# Editing an antibody against ribosomal protein bL28B

The target was large ribosomal subunit protein bL28B from Streptomyces coelicolor.

Target sequence: MSAHCMLTGARPGFGNRISHSHRRTSRRFDPNIQTKRYWLPSENRHVRLRLSTKGIRTVDSIGVEAAVARIRARGVRI

Starting antibody Fv, numbered sequentially along each chain: VH: QVQLVQSGAEVKKPGASVKVSCKASGYTFEDSFINWVRQAPGQGLEWMGEILIDLNLTYYDEKFQGRVTMTRDTSISTAYMELSRLRSDDTAVYYCARIPFNRHYSMDYWGQGTTVTVSS VL: DIQMTQSPSFLSASVGDRVTITCRASQSVLSYLAWYQQKPEKAPKRLIYKATNLQSGVPSRFSGSGSGTEFTLTISSLQPEDFATYYCQQHLSVSQTFGQGTKLEIK

The structures were computed rather than measured, so every effect on binding is a prediction.

## The light CDR3 loop and target R70

The first mutant carried light V94Q, replacing a valine that rested against target A69 and R70. It ranked worse than the starting design, which remained the baseline. The glutamine kept R70 and traded A69 for A73. A longer, polar side chain may have suited this alanine-rich helix face less well.

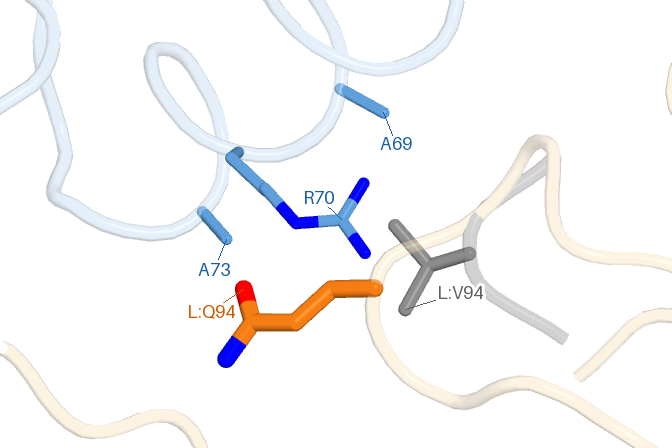
Light V94Q beside target A69, R70 and A73, with the old side chain gray, the new one orange and target residues blue. Dashes in these pictures mark polar contacts in a single prediction; only those that persist from model to model count as bonds in the text.

Light V94A shortened the same valine. The ranking hardly moved, and the baseline stayed. In a shifted pose, the alanine still touched target R70 but not A69, suggesting that the A69 contact was dispensable.

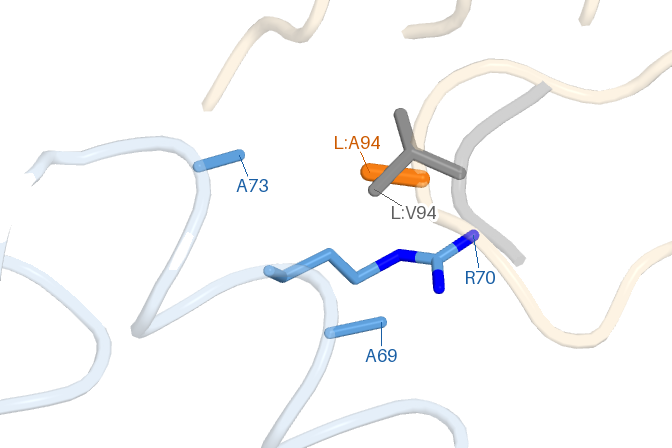
Light V94A with target A69, R70 and A73.

Next came heavy E30T + L55M + T58V with light V94A. Besides the light valine, only heavy L55 had steady contacts, against target T8 and K54. This mutant underperformed in silico and was dropped. The methionine kept both partners, but the pose moved, separating heavy F33 from target I62 and heavy Y59 from target R70. That lost packing may explain the result.

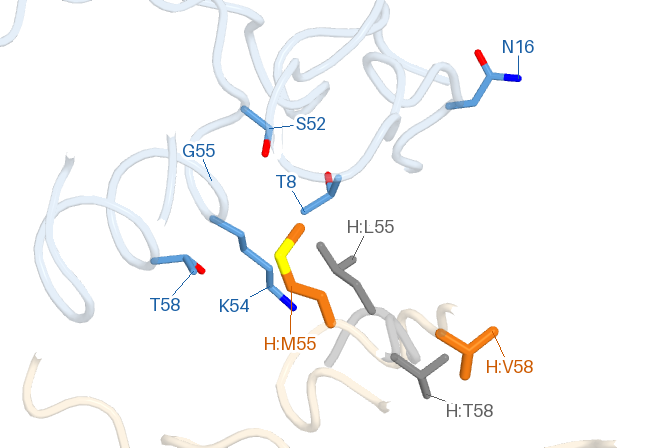
Heavy L55M + T58V with target T8, K54, G55 and T58.

Light L92M + V94E replaced a leucine lying against target E65 and the valine on A69 and R70. The calculation disfavored the pair. It produced no reliable pose, so contacts could not explain why.

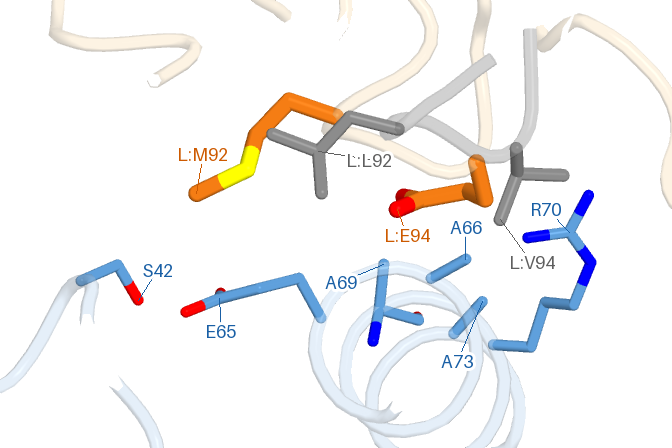
Light L92M + V94E with target E65, A66, A69 and R70.

## The heavy CDR3 and CDR2 loops

Heavy I99A + R103K changed an isoleucine that grazed target S61 and an arginine that formed a salt bridge with target D60. The mutant was predicted to bind slightly better and became the baseline. Neither new residue held a steady contact, but heavy Y105 gained a hydrogen bond to target R70, perhaps offsetting the lost salt bridge.

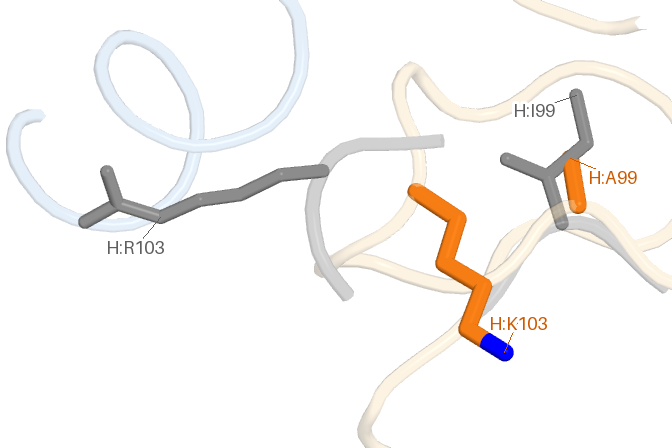
Heavy I99A + R103K, with the old binder laid onto the new pose and no target residue close enough to draw.

Heavy L55I + light S93G altered the leucine on target T8 and K54 and a serine at the edge of R70. The mutant ranked about level with the baseline and was not kept. Isoleucine retained the leucine's partners, and the glycine backbone hydrogen-bonded to target R70. Elsewhere, gains and losses in packing may have cancelled out.

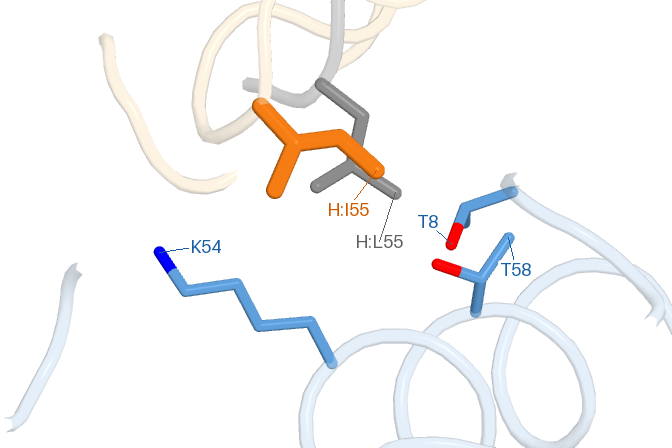
Heavy L55I with target T8, K54 and T58.

Heavy L55M + T58V and light V94A were then combined again, with heavy E30 intact. The leucine had touched target T8 and K54, the valine A69 and R70, and the threonine nothing steadily. This mutant outperformed the baseline in silico and replaced it. Methionine added target G55, heavy L57 reached target L7, and light A94 stayed on R70. A flexible hydrophobic side chain plausibly fitted this patch well, though no edit could take sole credit. The same edits had ranked worse alongside heavy E30T and the original heavy CDR3, so context evidently mattered.

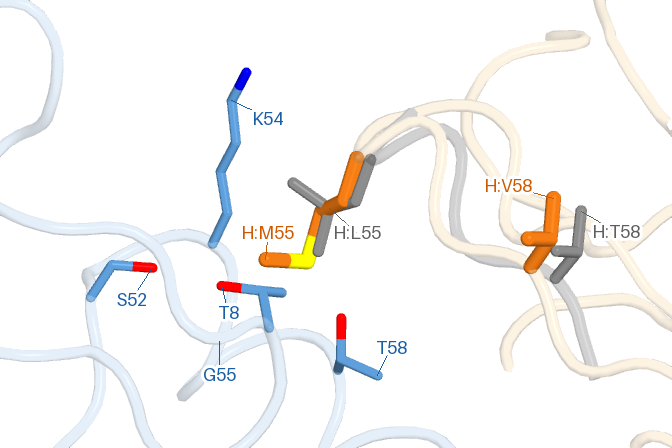
Heavy L55M + T58V near target T8, S52, K54 and G55.

## Both CDR3 loops, from target D60 to R70

Heavy K103R + light Q96M replaced a lysine whose backbone now hydrogen-bonded to that of target S61, and a glutamine that only brushed R70. The pair ranked far worse. The arginine lost that bond, and the methionine remained marginal. Packing also disappeared at target L7, G55 and R70, suggesting a disturbance well beyond the edited sites.

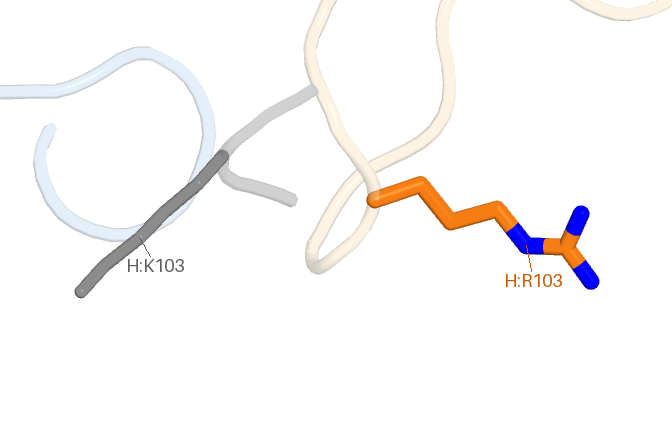
Heavy K103R, with the old binder superimposed on the new pose and no target residue near enough to show.

The next mutant combined heavy K103R with light S93A + Q96M, the additional edit removing a serine that skimmed target A69 and R70. It was predicted to bind worse than the baseline. Here the arginine kept the S61 backbone bond and reached target D60, I62 and G63. However, heavy D31 and D54 lost their salt bridges to target R57, which may have outweighed those gains.

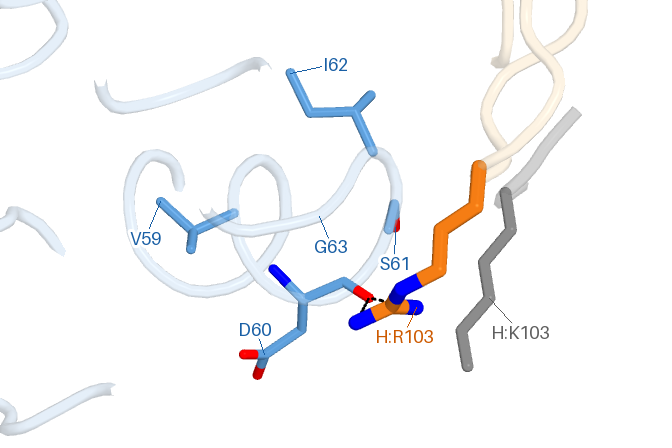
Heavy K103R with target D60, S61, I62 and G63.

Heavy L52I + K103R with light H91S + Q96M changed the same lysine and glutamine, plus a leucine and a histidine in faint contact with target T58 and R70, respectively. The calculation favored this mutant, and all four edits entered the baseline. Light S91 made a backbone hydrogen bond to target R70, heavy R103 held S61, and heavy D54 gained a backbone bond to K54. Since the other two edits had ranked far worse as a pair, heavy L52I, light H91S or both probably made the difference. The small serine may have let its loop settle around R70.

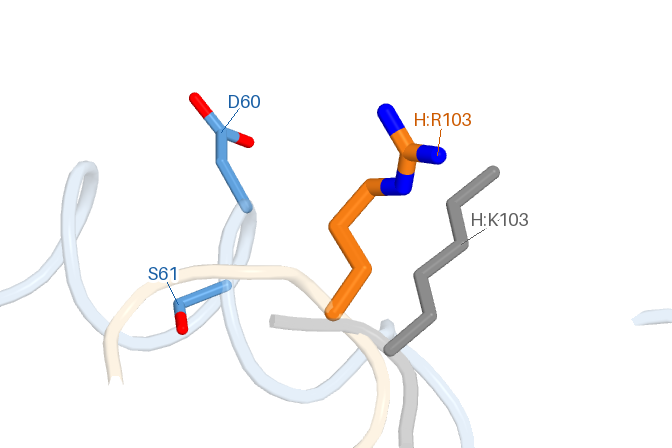
Heavy K103R beside target D60 and S61.

Light S93A was then tried alone, at a serine whose backbone now bonded to target R70. Predicted binding was essentially unchanged, and the serine stayed. Alanine made the same bond, as expected of an interaction that did not use the side chain.

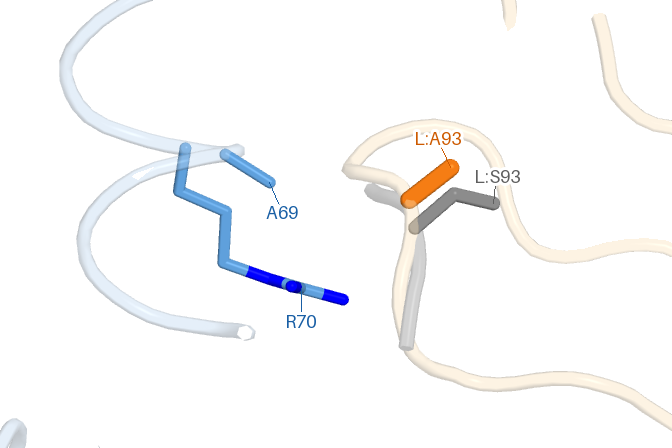
Light S93A with target A69 and R70.

## Across the heavy-chain loops

Heavy M55I + V58I + H104K followed. The methionine had covered target L7, K54 and G55, the valine backbone had bonded to R74, and the histidine had grazed S61. The mutant ranked worse. Heavy I55 exchanged target G55 for T8, while heavy K104 remained peripheral. Heavy positions 58 and 59 both lost their hydrogen bonds to target R74, a plausible cause of the decline.

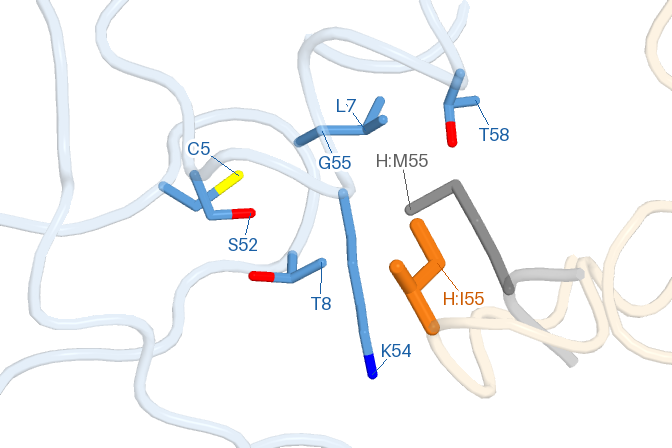
Heavy M55I with target L7, T8, K54 and G55.

Heavy D31E + M55N + Y59Q came with light S93Q. The aspartate had paired with target R57, the methionine had lain on L7, K54 and G55, the tyrosine had engaged L7, R70 and R74, and the serine backbone had bonded to R70. This mutant was predicted to bind far worse. With no dependable pose, its contacts were unknown, though replacing methionine and an aromatic ring with polar amides may have removed important packing.

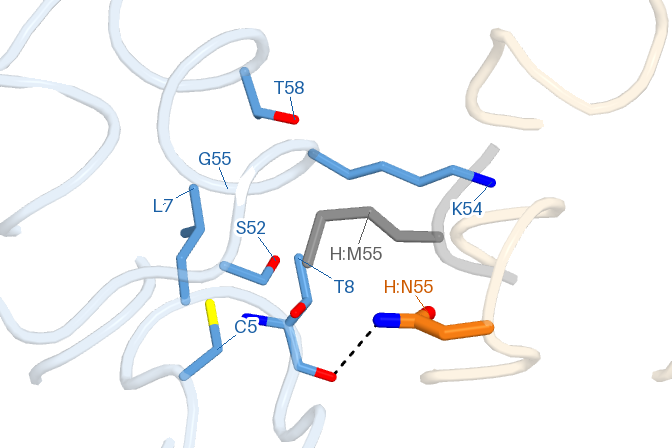
Heavy M55N near target L7, T8, K54 and G55.

Heavy A99I put the starting isoleucine in place of an alanine with no steady target contact. It ranked better and was kept. The isoleucine made no steady contact either, so the contacts did not explain the gain. It may have supported this version of the loop, although the reverse edit, paired with heavy R103K, had earlier been slightly favored.

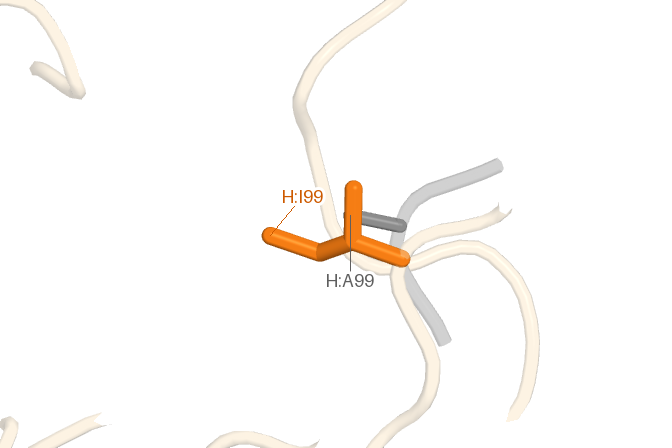
Heavy A99I, with no target residue close enough to draw.

## The whole interface

That last mutant was the best overall, ranking far better than the start with a confidently modelled interface. Its net edits were heavy L52I + L55M + T58V and light H91S + V94A + Q96M.

Final sequence: VH: QVQLVQSGAEVKKPGASVKVSCKASGYTFEDSFINWVRQAPGQGLEWMGEIIIDMNLVYYDEKFQGRVTMTRDTSISTAYMELSRLRSDDTAVYYCARIPFNRHYSMDYWGQGTTVTVSS VL: DIQMTQSPSFLSASVGDRVTITCRASQSVLSYLAWYQQKPEKAPKRLIYKATNLQSGVPSRFSGSGSGTEFTLTISSLQPEDFATYYCQQSLSASMTFGQGTKLEIK

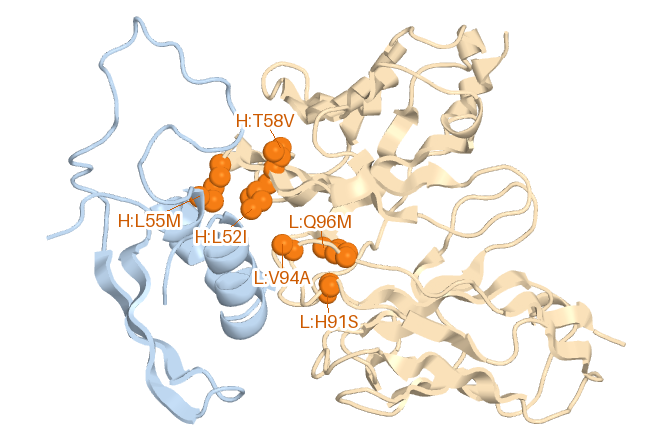
The final complex, with the target pale blue, the binder pale orange and side chains that differ from the start as orange spheres.

The predictions favored a binder that met the target's arginines with acids, tyrosines and backbone hydrogen bonds. Acidic heavy D31 and D54 paired with target R57, and heavy E50 with R70. Aromatic heavy Y59 and Y105 also lay against R70, while the backbone of light residues 91 to 93 bonded to it. Heavy Y59 and the backbone of heavy V58 held target R74.

Hydrophobic and aromatic side chains supplied much of the rest. Heavy M55 and L57 sat around target L7, heavy F33 on T58 and I62, heavy F101 on R57 and S61, and light Y32 and L92 along E65 and A66. Small residues suited light 91 and 94, while the choices at heavy 99 and 103 appeared to depend on context.

The calculation disfavored a long polar residue at light 94, a combination that put amides at heavy 55 and 59, and mutants that lost the bonds to target R57 or R74. Most of these preferences came from combined edits, so they applied more firmly to patches than to single residues.